Q: The target is 50S ribosomal protein L29 from Thermogemmatispora: MYESEIARLRKRLEDEYEAARRGLTGLAAGAAQHRFITARIRNMERCHKRLAQLVGEERATAIALEVWRAR
The starting antibody Fv is: VH: EVQLVQSGAEVKKPGSSVKVSCKASGGIFRDYAISWVRQAPGQGLEWMGGIYLRFNAPNYAQKFQGRVTITADESTSTAYMELSSLRSEDTAVYYCARRYMLPPYFQSWGQGTLVTVSS VL: NFMLTQPHSVSESPGKTVTISCTRSSGSTDPLTVYWYQQRPGSAPTTVIYRNTNRASGVPDRFSGSIDSSSNSASLTISGLKTEDEADYYCQSYDYDTLATVFGGGTKLTVL

Co-folded model of the target and the binder:
């Protein structure tokens, strides 16, 4: 029932994580980089919150770990 | 089996700085965020800031912005908190606490480090 | 940017039930999500409840969490009170806009 929403949220986590990685290497250190990285983390936190509602806390955390360990 | 072991108690003079360490064991260091939370004698818990280890990205409570620096060393699995321009009001037990990068709650806490600021 | 308000202290007799409230100040548009910690004298805090209602591993069934969205508040309920439950209890929430952790002021539970 929730599989397409789970897939969408996983994809969003992937995209936000990759943007954060690119911001660490592609932006000059400082306030602008910090704001950019913080925004990416905010979006990942909200995705995780929604995933936890659908699949439970432990599985939502496992999904997030899979996303960033693969990269 | 996650353990956070902090450096020992410190006595400091006003105007100086203190740097407290927090060595983490168990799990993969980069999977986590480390926060620093202090507790003055007889007082409640006060969040100072934290660091997202995978991004090496610190975030500070506004009250401590400009006085606190949070860093980490992945090779030693150790996080650090440095508080500068110490005042007597900074006398407290300083805890490190560990969570996954997501979700935002603390799964384990260090034993605490007493920092006493006196002249 | 919000605050969490808890009663300063509560007390109740062994075997009875106590409820500790945690009320978020106005201004947040995010649904309230609260975590609860227990701190015994001389010890670091330990997690009791995560994400409003979920007991942490090893926490007895007599601990329960709830949320009341209409009053912007959460509650920790401890039934069948034991003397070992005497501790300070903190609620915690999270500001998703600033990534800041927010603690309540803490509640001292005395078991008489």
């Amino acid at each position: 029932m929730y599989e397409s929403e789970i897939a969408r949220l996983r994809k969003r986590l992937e995209d936000e994580y990759e943007a954060a990685r690119r911001g660490l290497t592609g932006l000059a250190a400082g306030a602008a980089q910090h704001r950019f990285i913080t925004a990416r983390i905010r979006n990942m936190e909200r995705c995780h919150k929604r995933l936890a509602q659908l699949v439970g806390e432990e599985r939502a955390t496992a999904i997030a770990l899979e996303v960033w360990r693969a990269r | 089996e996650v353990q956070l072991v902090q450096s020992g108690a410190e006595v400091k003079k006003p105007g100086s700085s203190v740097k407290v360490s927090c060595k983490a064991s168990g799990g993969i260091f980069r999977d986590y965020a480390i926060s620093w939370v202090r507790q003055a004698p007889g007082q409640g818990l006060e969040w100072m800031g934290g660091i997202y280890l995978r991004f090496n990205a610190p975030n500070y409570a506004q009250k401590f912005q400009g006085r606190v620096t949070i860093t980490a060393d992945e090779s030693t699995s150790t996080a650090y908190m440095e508080l500068s321009s110490l005042r007597s009001e900074d006398t407290a037990v300083y805890y490190c606490a560990r969570r996954y990068m997501l979700p935002p709650y603390f799964q384990s806490w260090g034993q605490g480090t007493l920092v006493t600021v006196s002249s | 940017n919000f605050m969490l308000t808890q009663p300063h202290s509560v007390s109740e007799s062994p075997g009875k039930t106590v409820t500790i409230s945690c009320t978020r100040s106005s201004g947040s548009t995010d649904p309230l999500t609260v975590y609860w910690y227990q701190q015994r004298p001389g010890s670091a805090p330990t997690t009791v409840i995560y994400r409003n209602t979920n007991r942490a591993s090893g926490v007895p069934d007599r601990f329960s969490g709830s949320i009341d969205s209409s009053s912007n508040s959460a509650s920790l309920t401890i039934s069948g009170l034991k003397t070992e439950d005497e501790a300070d209890y903190y609620c915690q929430s999270y500001d998703y806009d600033t990534l800041a952790t927010v603690f309540g002021g803490g509640t001292k539970l005395t078991v008489l």
Where do they meet?

A: On a helical surface of the target that includes nonpolar Ile37, Ile41, Met44, Leu65 and Trp68, and charged Arg42, Glu45, Arg46, Lys49, Glu57 and Arg69. Numbering runs sequentially along each chain. All structures and binding outcomes here are computer predictions, not measurements. Each variant is compared with the reference, the best design so far.

Q: Does heavy-chain R99S make the antibody a less effective binder?

A: Yes, it is predicted to be far less effective. In CDR-H3, Arg99 forms a salt bridge with target Glu45. Serine, short and neutral, makes no lasting contact, so the missing charge pair probably explains the drop.

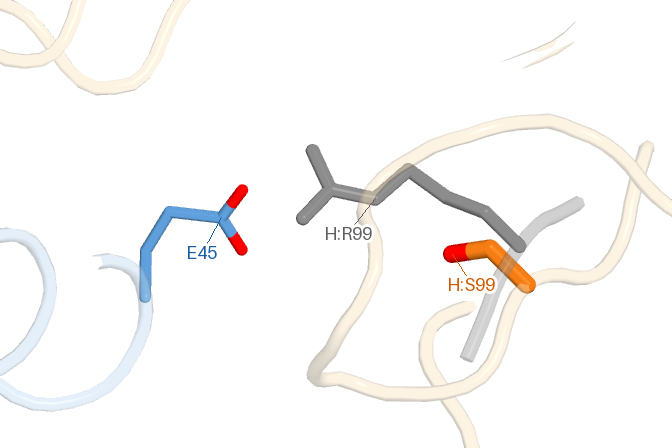
Heavy-chain R99S beside target Glu45, with the old side chain gray, the new one orange and the target blue. Throughout, dashed lines are the polar contacts of just the one model drawn; the description keeps to bonds found in a majority of the models.

Q: Should I expect heavy-chain D31N to leave binding intact, or change it?

A: Expect a change for the worse. Asp31 in CDR-H1 rests against target Leu65 and pairs with Arg69. Asparagine is similar in size but uncharged; it loses the salt bridge and only grazes target Leu65 and Trp68.

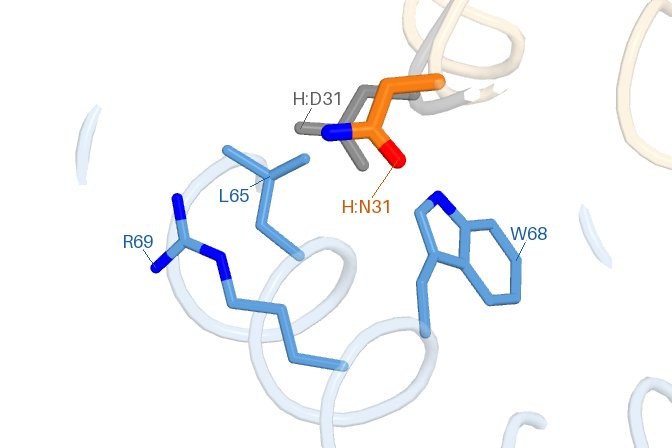
Heavy-chain D31N with target Leu65, Trp68 and Arg69.

Q: How would you characterise the effect of light-chain D97W?

A: Unfavourable: predicted binding suffers. Asp97 in CDR-L3 makes a backbone hydrogen bond to target Arg42 and a salt bridge to Arg46. Tryptophan keeps only the hydrogen bond, and light-chain Asp30 also loses its bridge to that same Arg46, suggesting that charge pairing matters here.

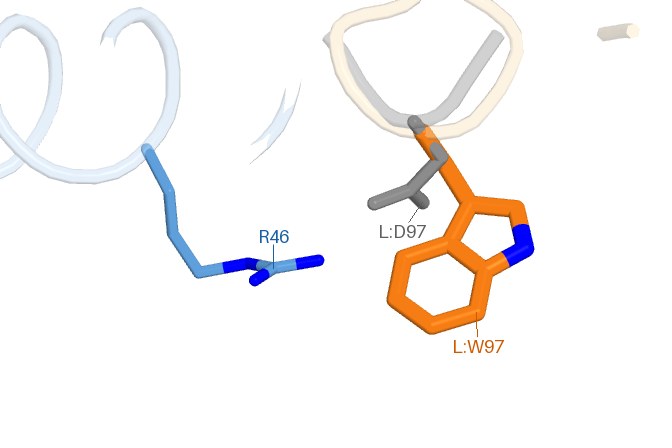
Light-chain D97W with target Arg46, the old binder superimposed on the new pose.

Q: Would light-chain D97P count as affinity maturation?

A: No, it erodes predicted affinity. Proline, which has no backbone NH, merely brushes target Thr38 and Arg42. The hydrogen bond goes, along with both bridges to target Arg46. Losing those bridges is common to both replacements and is the likely cost.

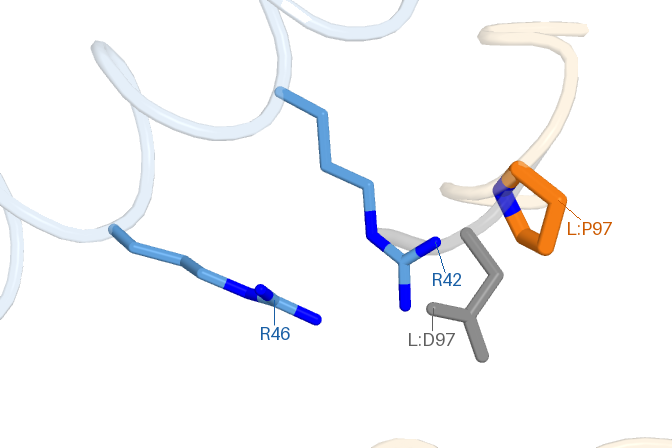
Light-chain D97P with target Arg42 and Arg46.

Q: Is it fair to say that heavy-chain A57I outperforms the reference?

A: Yes, it is predicted to bind better, and it becomes the reference. Ala57 in CDR-H2 hardly reaches target Ile37, whereas isoleucine settles against both His34 and Ile37, plausibly burying more nonpolar surface. Heavy-chain Tyr105 also gains contact with target Glu57.

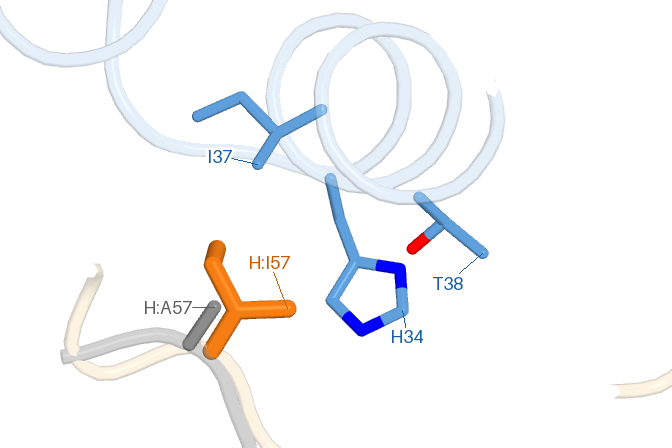
Heavy-chain A57I with target His34, Ile37 and Thr38.

Q: Does heavy-chain P58Y make binding less effective?

A: Yes, much less, according to the prediction. Pro58 in CDR-H2 hydrogen-bonds through its backbone to target His34, which tyrosine only skims. Heavy-chain Tyr52 and Arg99 also lose their polar links to target Glu45, although light-chain Arg51 gains one amid other shifts. Proline's rigidity may hold the loop in a useful shape.

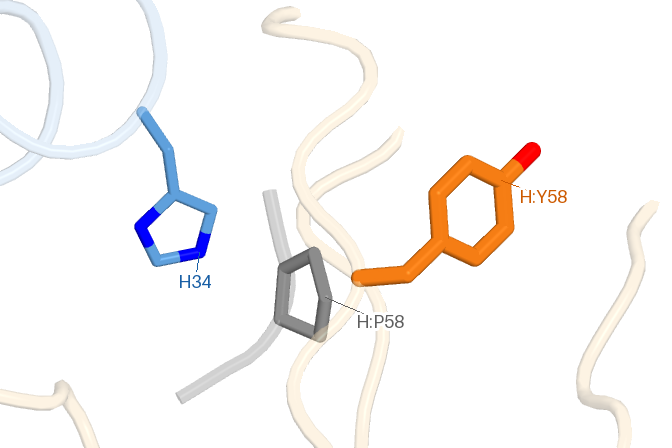
Heavy-chain P58Y with target His34.

Q: Does heavy-chain D31R preserve binding or alter it?

A: It alters predicted binding greatly, for the worse. Arginine lies against target Leu65 and Trp68 but gives up aspartate's bridge to Arg69. Heavy-chain Arg54 also leaves target Trp68 and comes close to Arg21. Bringing positive charges together may add to the penalty.

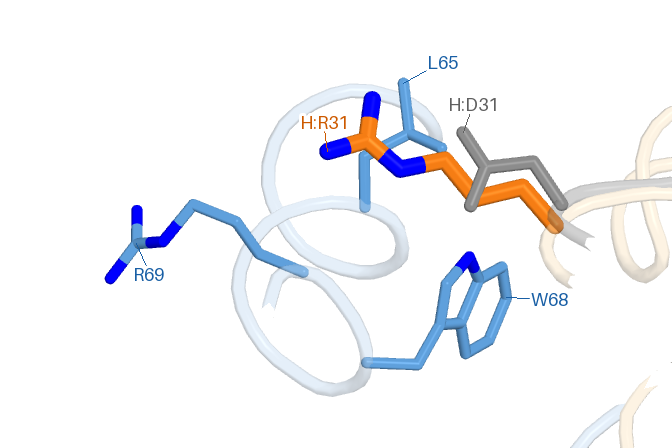
Heavy-chain D31R with target Leu65, Trp68 and Arg69.

Q: What is the effect of light-chain T33I?

A: Favourable: modelled binding improves, and the mutation is carried forward. In the reference, Thr33 of CDR-L1 has little contact with target Lys49; isoleucine packs against it, presumably using lysine's hydrocarbon stem. That lysine gains a salt bridge with light-chain Asp30 and a hydrogen bond from its backbone to light-chain Arg51, while losing one to the backbone of light-chain Pro31.

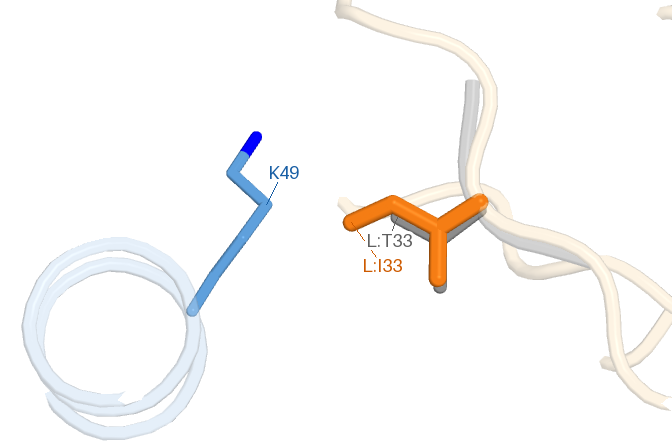
Light-chain T33I with target Lys49.

Q: Is heavy-chain I57M an affinity-maturing mutation?

A: No, computed affinity falls. Both side chains touch target His34, Ile37 and Ile41, so the contacts do not explain the difference. Branched isoleucine may fit better than flexible methionine.

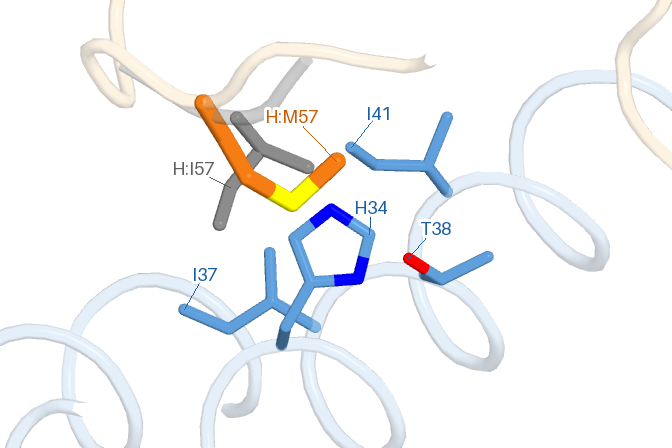
Heavy-chain I57M with target His34, Ile37, Thr38 and Ile41.

Q: Does the light-chain L99W variant outperform the reference?

A: No, it is predicted to underperform by a wide margin. Leucine and tryptophan both lean on target Arg42 from CDR-L3, but contacts disappear elsewhere. Heavy-chain Arg54 and light-chain Arg51 lose hydrogen bonds to target Tyr17 and Lys49 respectively, and light-chain Tyr96 comes away from target Arg46. The bulky ring may unsettle the wider fit.

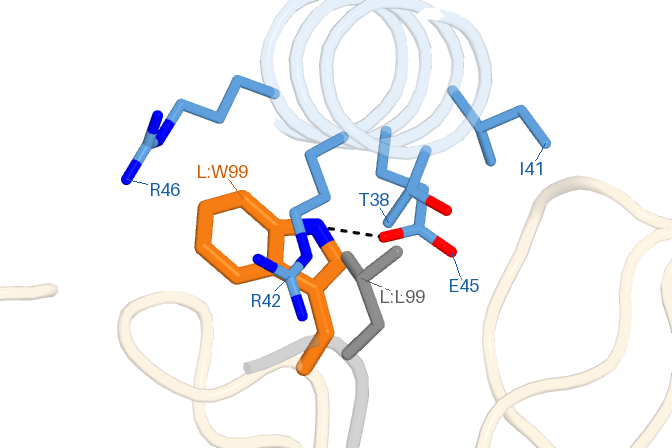
Light-chain L99W with target Thr38, Ile41, Arg42, Glu45 and Arg46.

Q: Is the antibody less effective with heavy-chain F55S?

A: Yes, predicted binding is far weaker. Phe55 in CDR-H2 nestles among target Tyr17, Ala20, Ile37, Ile41 and Met44. The serine variant cannot be placed reliably, so its contacts are unknown, but a small polar side chain would probably leave this hydrophobic patch unfilled.

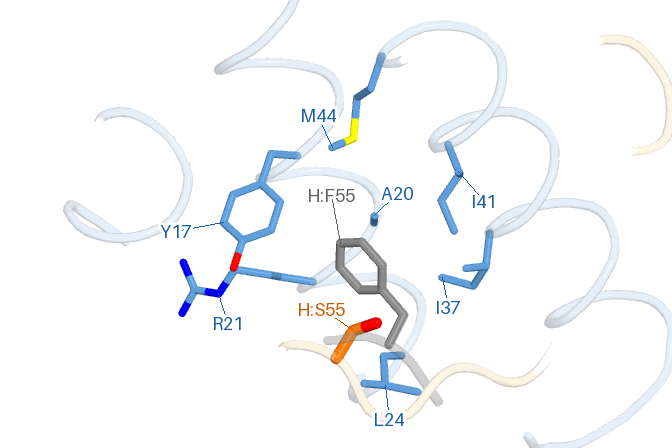
Heavy-chain F55S with target Tyr17, Ala20, Arg21, Leu24, Ile37, Ile41 and Met44.

Q: Should I expect binding to stay the same with light-chain Y94R, or change?

A: Expect a change for the better, making this the new reference. Tyr94 in CDR-L3 touches and hydrogen-bonds to target Glu45; arginine forms a salt bridge instead. The charge pairing apparently outweighs lost packing between heavy-chain Ile57 and target Ile41, and between heavy-chain Pro103 and target Glu57.

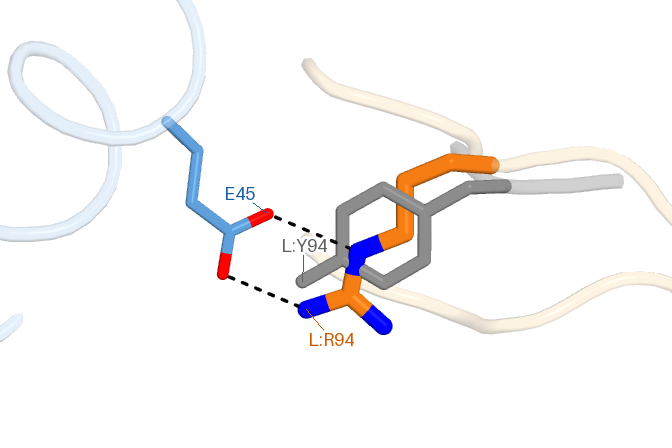
Light-chain Y94R with target Glu45.

Q: How would you describe the effect of heavy-chain I28T?

A: Neutral: predicted binding is essentially unaltered, and the reference stays. Isoleucine and threonine at this CDR-H1 position both make only glancing contact with target Arg69, so little seems to be at stake.

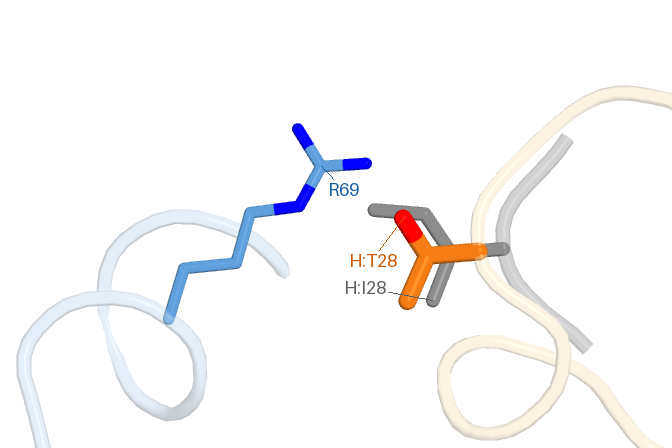
Heavy-chain I28T with target Arg69.

Q: Would heavy-chain I28D mature affinity?

A: No, computed affinity stays about flat, and isoleucine is retained. An acid might seem a natural partner for target Arg69, but aspartate trades isoleucine's faint contact for no stable one. Being near an opposite charge does not guarantee a salt bridge.

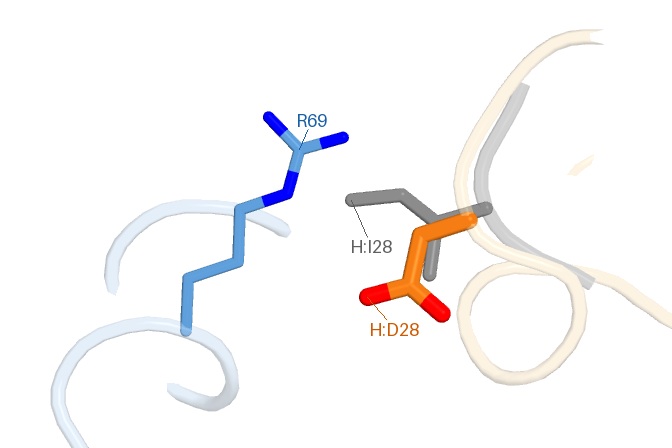
Heavy-chain I28D with target Arg69.

Q: Does heavy-chain D31N, made on the current reference, outperform it?

A: No, predicted binding is on par, and aspartate stays. The bridge to target Arg69 is again lost, but this time asparagine remains packed against Leu65. That contact, or the mutations adopted since, may make the bridge dispensable.

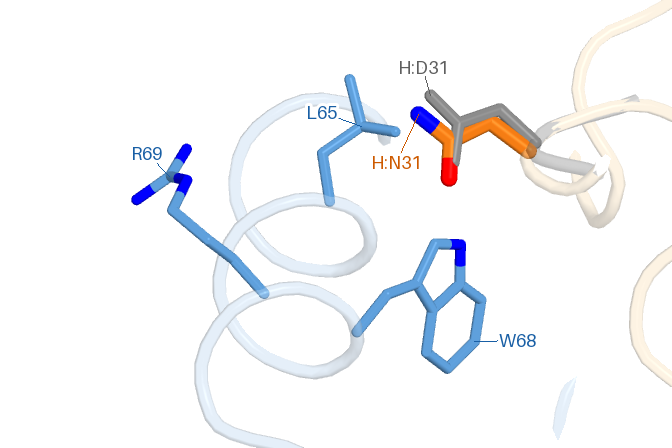
Heavy-chain D31N with target Leu65, Trp68 and Arg69.

Q: Which design comes out best?

A: The one combining heavy-chain A57I with light-chain T33I and Y94R: VH: EVQLVQSGAEVKKPGSSVKVSCKASGGIFRDYAISWVRQAPGQGLEWMGGIYLRFNIPNYAQKFQGRVTITADESTSTAYMELSSLRSEDTAVYYCARRYMLPPYFQSWGQGTLVTVSS VL: NFMLTQPHSVSESPGKTVTISCTRSSGSTDPLIVYWYQQRPGSAPTTVIYRNTNRASGVPDRFSGSIDSSSNSASLTISGLKTEDEADYYCQSRDYDTLATVFGGGTKLTVL
It is predicted to bind far better than the start, and its interface is modelled with confidence.

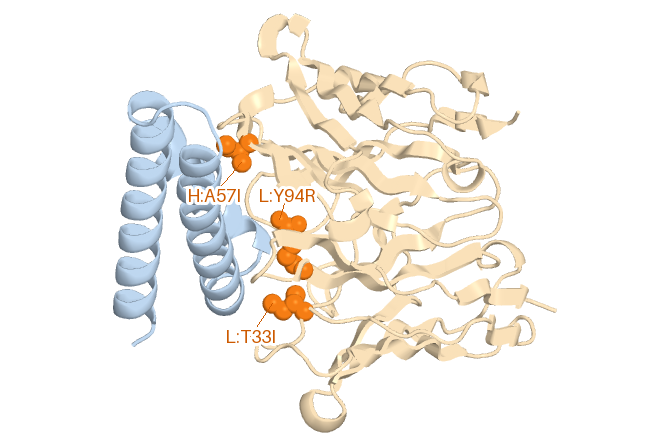
The final complex, with the target pale blue, the binder pale orange and the mutated side chains as orange spheres.

Q: What does this target want from a binder?

A: The predictions favour nonpolar packing from heavy-chain Phe55 in the target patch around Tyr17, Ile41 and Met44, heavy-chain Ile57 against target His34 and Ile37, and light-chain Ile33 against target Lys49. They also favour matched charges: arginines at heavy-chain 99 and light-chain 94 for target Glu45, and light-chain Asp97 for target Arg46. The value of heavy-chain Asp31 pairing with target Arg69 seems to depend on context, while heavy-chain 28 tolerates both replacements tried.

They argue against shrinking heavy-chain Phe55 or Arg99 to serine, reversing the charge at heavy-chain 31, removing the acid at light-chain 97, using methionine at heavy-chain 57, or putting bulky aromatics in place of heavy-chain Pro58 or light-chain Leu99.